Designing a helical minibinder against the toxin CcdB

The chemical problem at this site on the bacterial toxin CcdB is that greasy and polar groups lie side by side. Leucines from a loop and a helix offer surface to pack against, but among them are a glutamine, threonines, an aspartate and stretches of backbone able to form hydrogen bonds. A binder has to accommodate both kinds of chemistry. All structures and changes in binding described here came from computation, not from measurement.

The target sequence: MARYDVFRNAAPRGGRDTPFLLDVQADLLSSLCTRVVVPLRLASGIPRPARTLQPCFTVGGVDVVMDTPAIVGAPVGALGERVGSLAPDGAVILAAIDLLLTGA

The starting binder, 76 residues long: SLEEEIEKLSDSELRRLVAALQILAGVAFSKDPNGESERKRFEVALNRAKKNKDKKAFLKALKILEEFQKKVYGNS

Predicted complex (target, then binder):
Amino acid sequence: MARYDVFRNAAPRGGRDTPFLLDVQADLLSSLCTRVVVPLRLASGIPRPARTLQPCFTVGGVDVVMDTPAIVGAPVGALGERVGSLAPDGAVILAAIDLLLTGA
Amino acid sequence: SLEEEIEKLSDSELRRLVAALQILAGVAFSKDPNGESERKRFEVALNRAKKNKDKKAFLKALKILEEFQKKVYGNS
Repeated sequence: MARYDVFRNAAPRGGRDTPFLLDVQADLLSSLCTRVVVPLRLASGIPRPARTLQPCFTVGGVDVVMDTPAIVGAPVGALGERVGSLAPDGAVILAAIDLLLTGA
Repeated sequence: SLEEEIEKLSDSELRRLVAALQILAGVAFSKDPNGESERKRFEVALNRAKKNKDKKAFLKALKILEEFQKKVYGNS
């Protein structure tokens, strides 16, 4: 698994409005047993996403919003099936994280 | 080396890594209430890394968390 990989959300109450999880963990931290992930929520669940903070993507034909304020740690074994990668969008993803952390 | 990689971090990269460790530590330390001493040492080191942009303190925090996670999640 690599940074910007997208996983299916296999959590017991997940997947209904949060179909995917976005891995944002830096490679330098790969020795840790857990990953930092951001929920990718159905776009219908966030109809007015915040500019820059909550960018929109399409994953497997599904329109989603990166719900950056819900960033969370997850054990590697709790992630579902890998369904793709948002590596081409890395700059947009990092800008959202930076805005969350600093307001910049 | 890991130390060399850490020394090359920009301020933005260090900020993101500090936040990542804080998130991951919250999960790990919640699993073992007997880890109070490790949590306290981790928090001191991480706060110094955050407040002073202290890369050596960041490395210390990472090593504390790495070792604690091996205890909590098991290491094979």

In the starting model, the binder's second helix ran across the site, its first helix touched CcdB L28, and its fourth lay along CcdB L29 to T34. Each variant was made from, and compared with, the parent sequence, meaning the best design up to that point. All mutations were in the binder.

L24N, in the second helix, made the design far more likely to bind, by the model. The leucine had rested on CcdB T34, R35 and V36. Asparagine kept contact with T34, reached L32, and hydrogen-bonded to Q25, T34 and the backbone of R35, all on the target. The likely explanation is that a compact amide satisfied polar groups that leucine could only cover. This variant became the parent sequence.

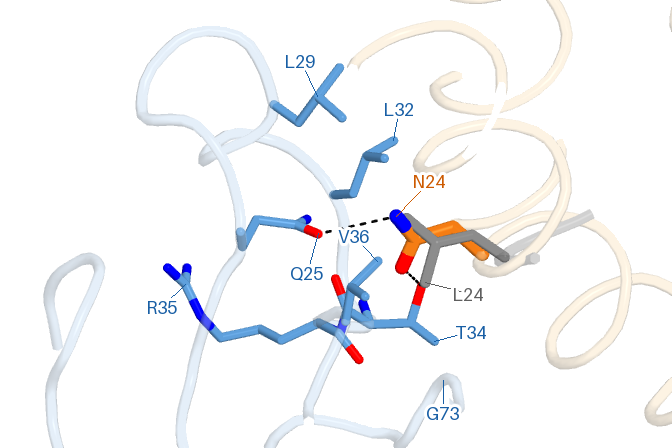
L24N beside CcdB Q25, L32, T34, R35 and V36, with the old side chain in gray, the new one in orange and target residues in blue. These views use one predicted model apiece and draw its polar contacts as dashes; the text counts only contacts that most of the models share.

With L17H, also in the second helix, the model found binding less likely. Leucine had lain against CcdB L28 and L29, whereas histidine retained only L28, and binder N24 lost its bond to the target backbone. A polar ring may sit poorly among these leucines. The mutation was dropped.

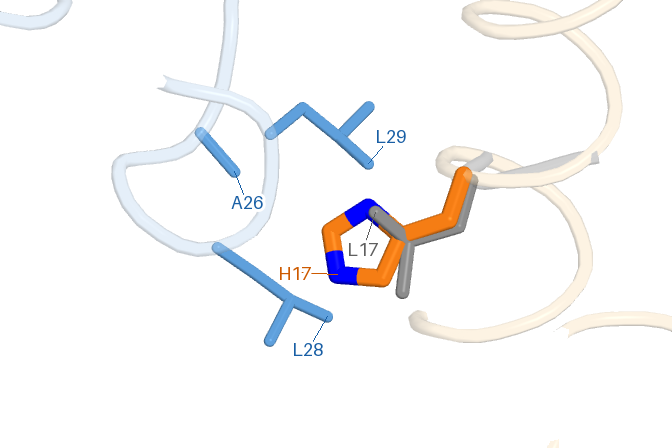
L17H with CcdB A26, L28 and L29.

R16K, N24F and L65A together left the design much less likely to bind in the model. Lysine preserved the salt bridge to CcdB D98 but lacked the arginine's packing against L94, I97 and L101 on the target helix. Phenylalanine gave up the hydrogen bonds at position 24 and lay against CcdB V36, I71 and V72, while alanine, in the fourth helix, scarcely reached CcdB L32. Any of these losses could have contributed, and the parent sequence stood.

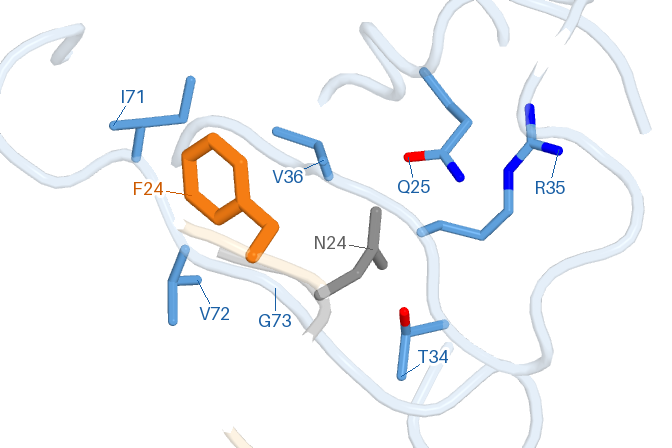
N24F with CcdB Q25, T34, V36, I71 and V72.

The variant carrying R16I, K53P and Q69E was less likely to bind, by the model, and was set aside. Isoleucine touched only CcdB L101 and could not pair with D98. Glutamate, in the fourth helix, kept the glutamine's hydrogen bonds to CcdB T34 and the C33 backbone, and loop position 53 had no lasting target contact with either residue. The contacts point to the lost arginine, although the new charge or the proline might also have cost something.

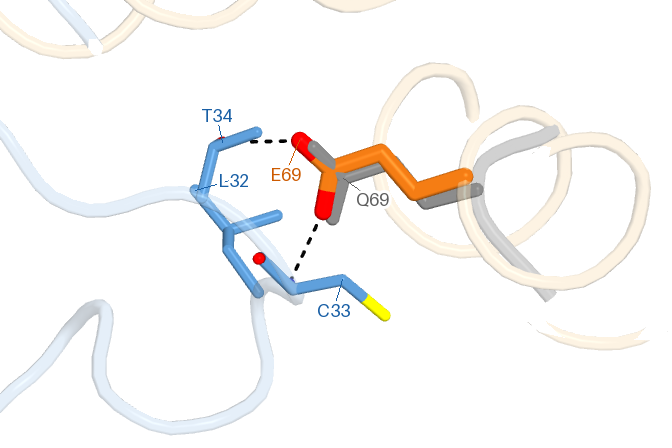
Q69E with CcdB L32, C33 and T34.

Combining R16Y, L17A and N24I made binding far less likely, according to the model. Tyrosine touched CcdB I97 and bonded to the backbone of CcdB V24, but the salt bridge was gone. Alanine lost hold of the target's L28 and L29, and isoleucine met its L32 and V36 without any hydrogen bonds. This fitted a preference for polarity at position 24, without isolating it. None of these mutations was kept.

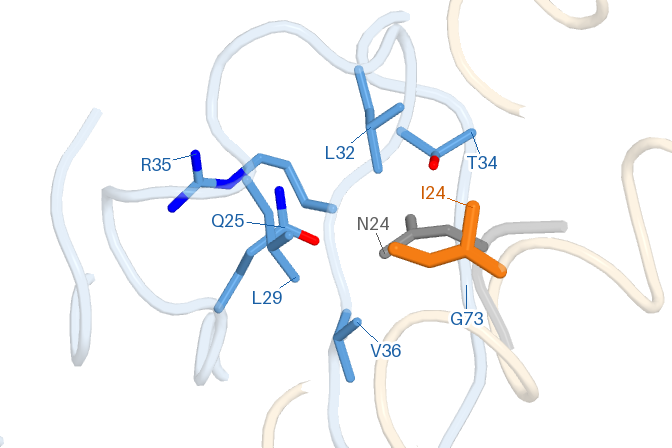
N24I with CcdB Q25, L32, T34 and V36.

F58M, in the fourth helix, left the modelled likelihood of binding about the same. Phenylalanine had only grazed CcdB L28 and L29, and methionine made no steady contact, so there was apparently little to lose. The parent sequence kept F58.

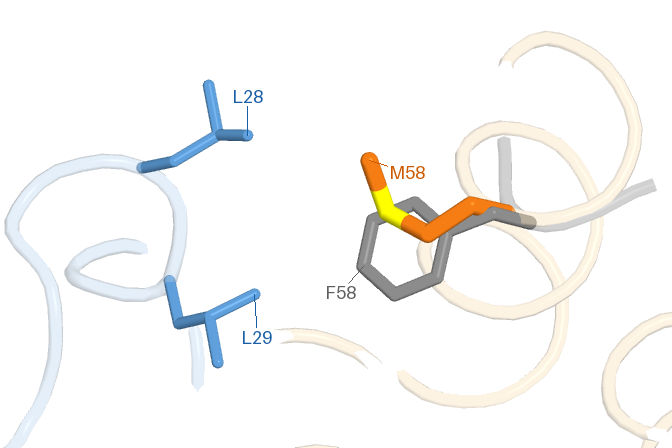
F58M near CcdB L28 and L29.

L2M, L21W and F58L gave a variant that the model rated much less likely to bind. Methionine in the first helix loosened the contact with CcdB L28, and leucine at 58 lost the phenylalanine's faint contacts. Tryptophan pressed against CcdB L29, which the leucine at 21 had merely brushed, and binder N24 lost its backbone bond. The bulky ring may have disturbed the fit, but these small changes do not readily explain so large a drop. The variant was discarded.

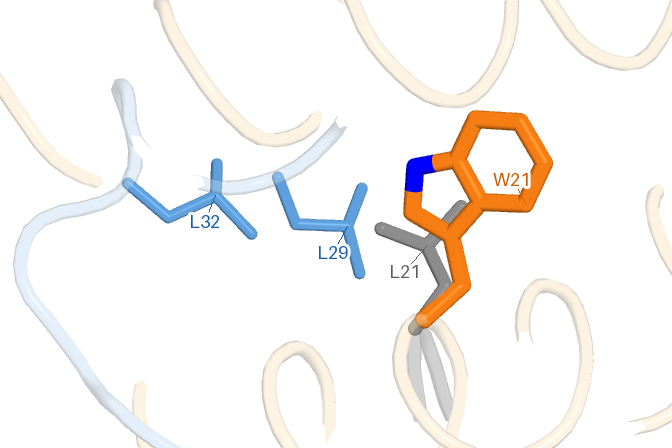
L21W with CcdB L29 and L32.

K31E, R41D and E66M gave a variant that the model rated more likely to bind. Glutamate at the end of the second helix just reached CcdB P75, where lysine had made no steady contact, and position 41, in the third helix, stayed off the target. Methionine traded the hydrogen bond from E66 to CcdB S31 for light contact with S31 and L32. Binder L17 picked up CcdB A26, while N24 lost its bond to the target's R35 backbone, which was evidently dispensable. The contacts leave the gain unexplained, and no one mutation can take the credit. All three entered the parent sequence.

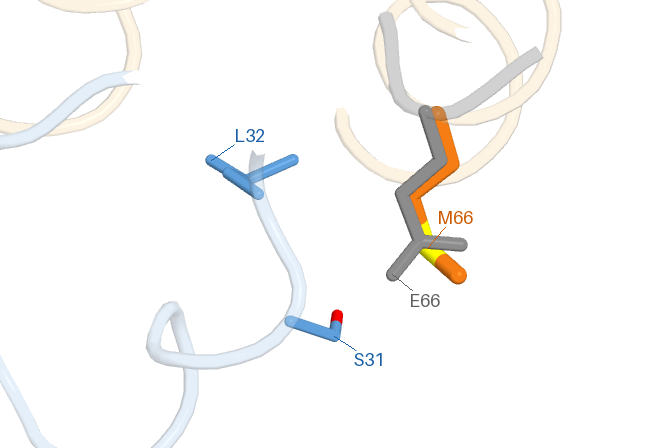
E66M with CcdB S31 and L32.

After I6M, A20S and N24D, the design was about as likely to bind as before, by the model. Methionine covered CcdB L28 as isoleucine had, and serine, like alanine, only skimmed the target. Aspartate reproduced the asparagine's hydrogen bonds to CcdB Q25 and T34, suggesting that a short polar side chain mattered more than the amide itself. The parent sequence was retained.

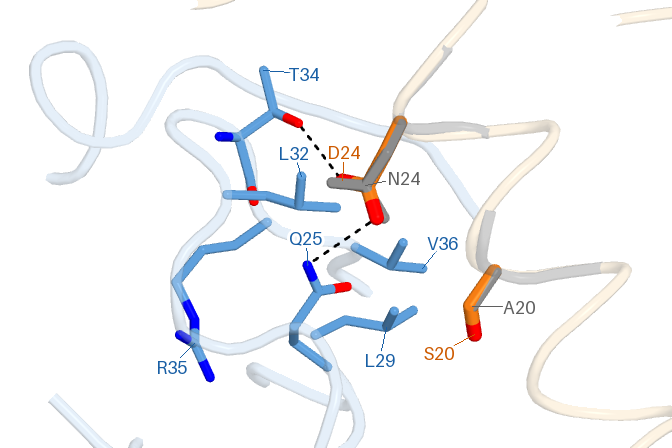
N24D and A20S with CcdB Q25, L29, L32, T34 and V36.

The model made A20M, I23Y and Q69H, taken together, far less likely to bind. Methionine extended from the alanine's position to CcdB V24, Q25, A26 and V36. Tyrosine kept the isoleucine's contacts with CcdB V36 and I71 but lost V72, and histidine held the bond to the target's C33 backbone but not the one to T34. Larger side chains on the second helix may have crowded the interface, though the missing bond could also have mattered. These mutations were not carried forward.

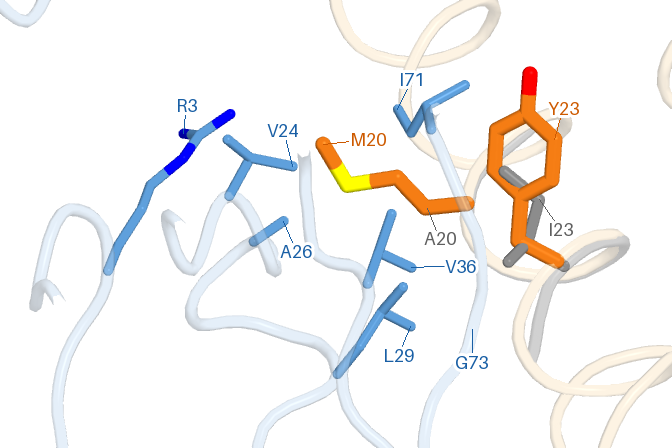
I23Y and A20M with CcdB V24, A26, V36 and I71.

N24K on its own made the design much less likely to bind, by the model. Lysine still bonded to CcdB Q25, reached the T34 backbone and added packing against L29 and V36, but it lost the asparagine's original bond to T34. Binder I6 and L17 also came away from CcdB L28. Polarity alone was therefore not enough, and a long, positively charged side chain was probably hard to bury here. Asparagine stayed.

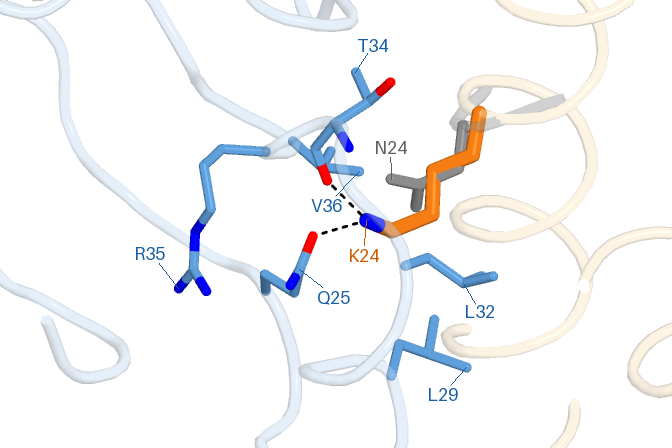
N24K with CcdB Q25, L29, L32, T34 and V36.

L17G made no clear difference to the predicted chance of binding. Glycine gave up the leucine's packing on CcdB A26, L28 and L29, but binder L9 and L21 made contact with the two target leucines, perhaps compensating. The earlier penalty for histidine thus probably reflected the ring's poor fit more than the absence of leucine. The parent sequence kept L17.

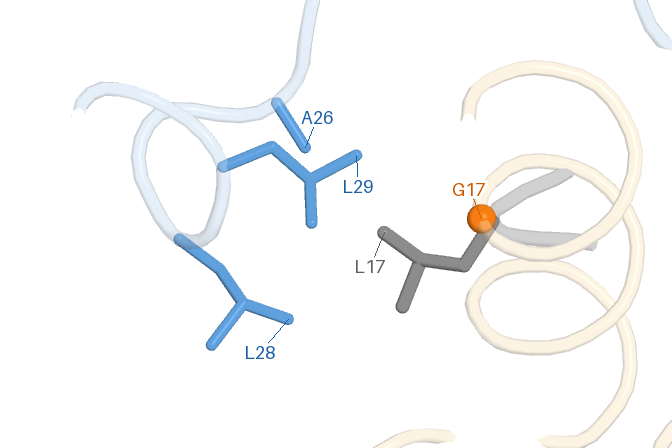
L17G with CcdB A26, L28 and L29.

With K63E, in the fourth helix, binding was about equally likely in the model. Neither residue engaged the target, which presumably let the position tolerate a reversed charge. The mutation was not adopted.

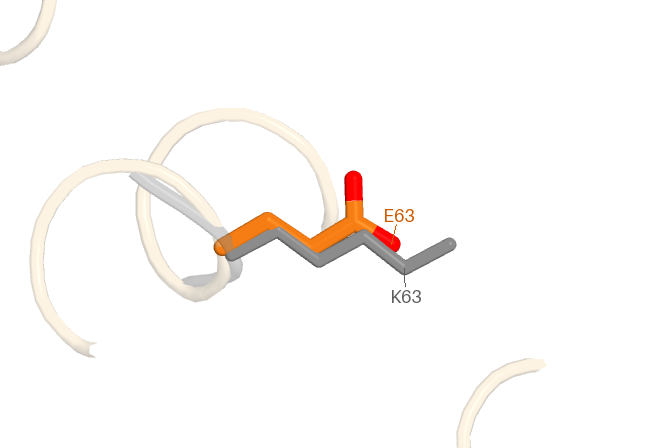
K63E, with no target residue close enough to be drawn.

N34G left the design roughly as likely to bind, by the model. This binder loop position had no steady contact with CcdB before or after, and the parent sequence remained in place.

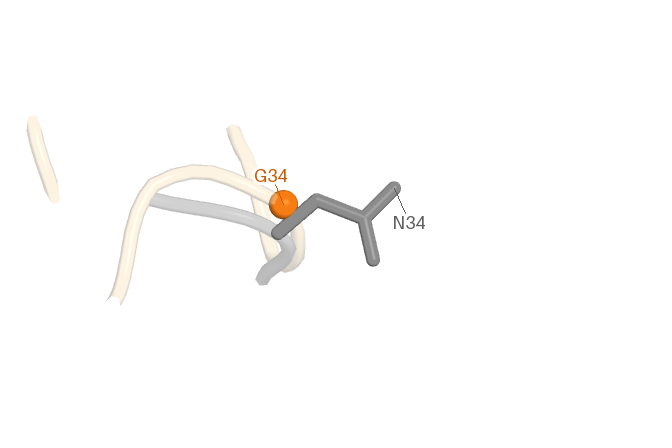
N34G, with no CcdB residue near enough to show.

R15Q, R16N and Y73F made binding less likely, by the model. Both arginines had formed salt bridges with CcdB D98 and lain along the target helix. Glutamine made no steady contact, and asparagine kept only a hydrogen bond to D98. Phenylalanine preserved the tyrosine's packing on CcdB C33 and T34 and added P75, so the lost arginines were the more plausible cause. The variant was dropped.

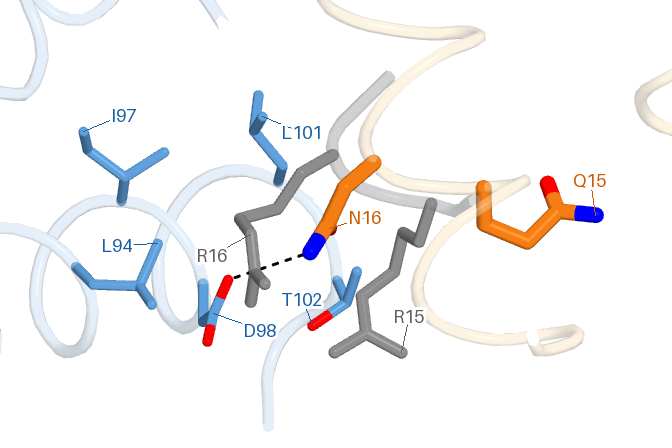
R16N and R15Q with CcdB L94, I97, D98, L101 and T102.

For S12A, early in the second helix, the modelled chance of binding was essentially unchanged. Neither serine nor alanine held a contact with the target, and the parent sequence kept serine.

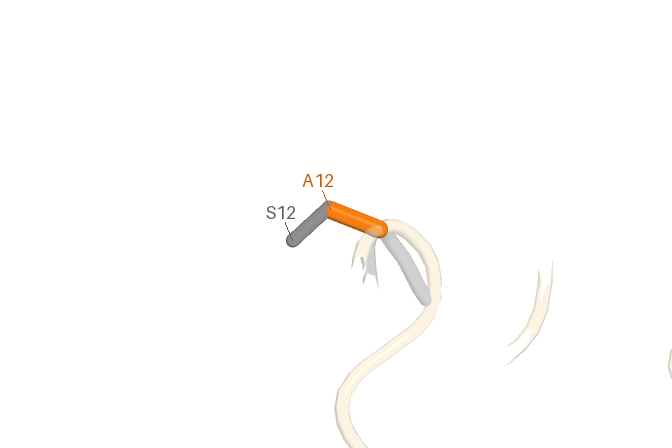
S12A, with no target residue within drawing range.

The best design overall carried L24N, K31E, R41D and E66M. The model rated it far more likely to bind than the starting sequence and was confident in its interface.

Its sequence: SLEEEIEKLSDSELRRLVAALQINAGVAFSEDPNGESERKDFEVALNRAKKNKDKKAFLKALKILMEFQKKVYGNS

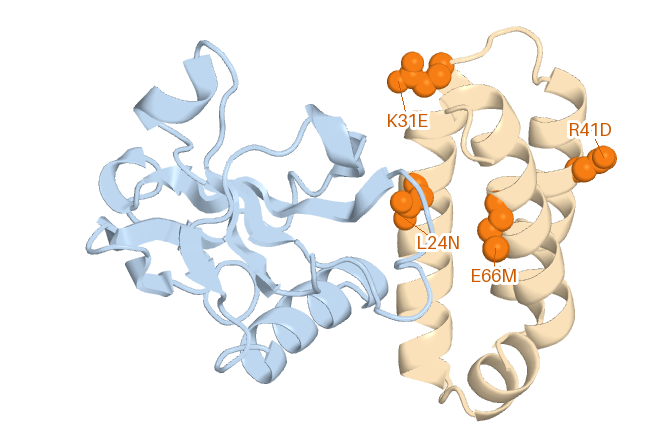
The final complex, with CcdB in pale blue, the binder in pale orange and the side chains that differ from the start as orange spheres.

Above all, the predictions favor a short polar residue at binder position 24, hydrogen-bonded to CcdB Q25 and T34. Asparagine had the clearest support, and aspartate appeared tolerable. They also favor arginine at 16, with another at 15, pairing with CcdB D98 while their aliphatic stems cover the hydrophobic helix surface around L101, although neither was mutated alone. The rest of the modelled interface rests on binder Q69, bonded to CcdB T34 and the C33 backbone, and on hydrophobic packing: binder L2, I6, L17, L62 and L65 against the target's loop leucines, I23 and V27 against its V36 and I71 to P75, and Y73 against its C33 and T34. The predictions argue against lysine or a hydrophobic residue at 24, against histidine at 17 and, less certainly, against bulky replacements at 20, 21 and 23. Binder positions 12, 34, 58 and 63 accepted the substitutions tried with little predicted effect.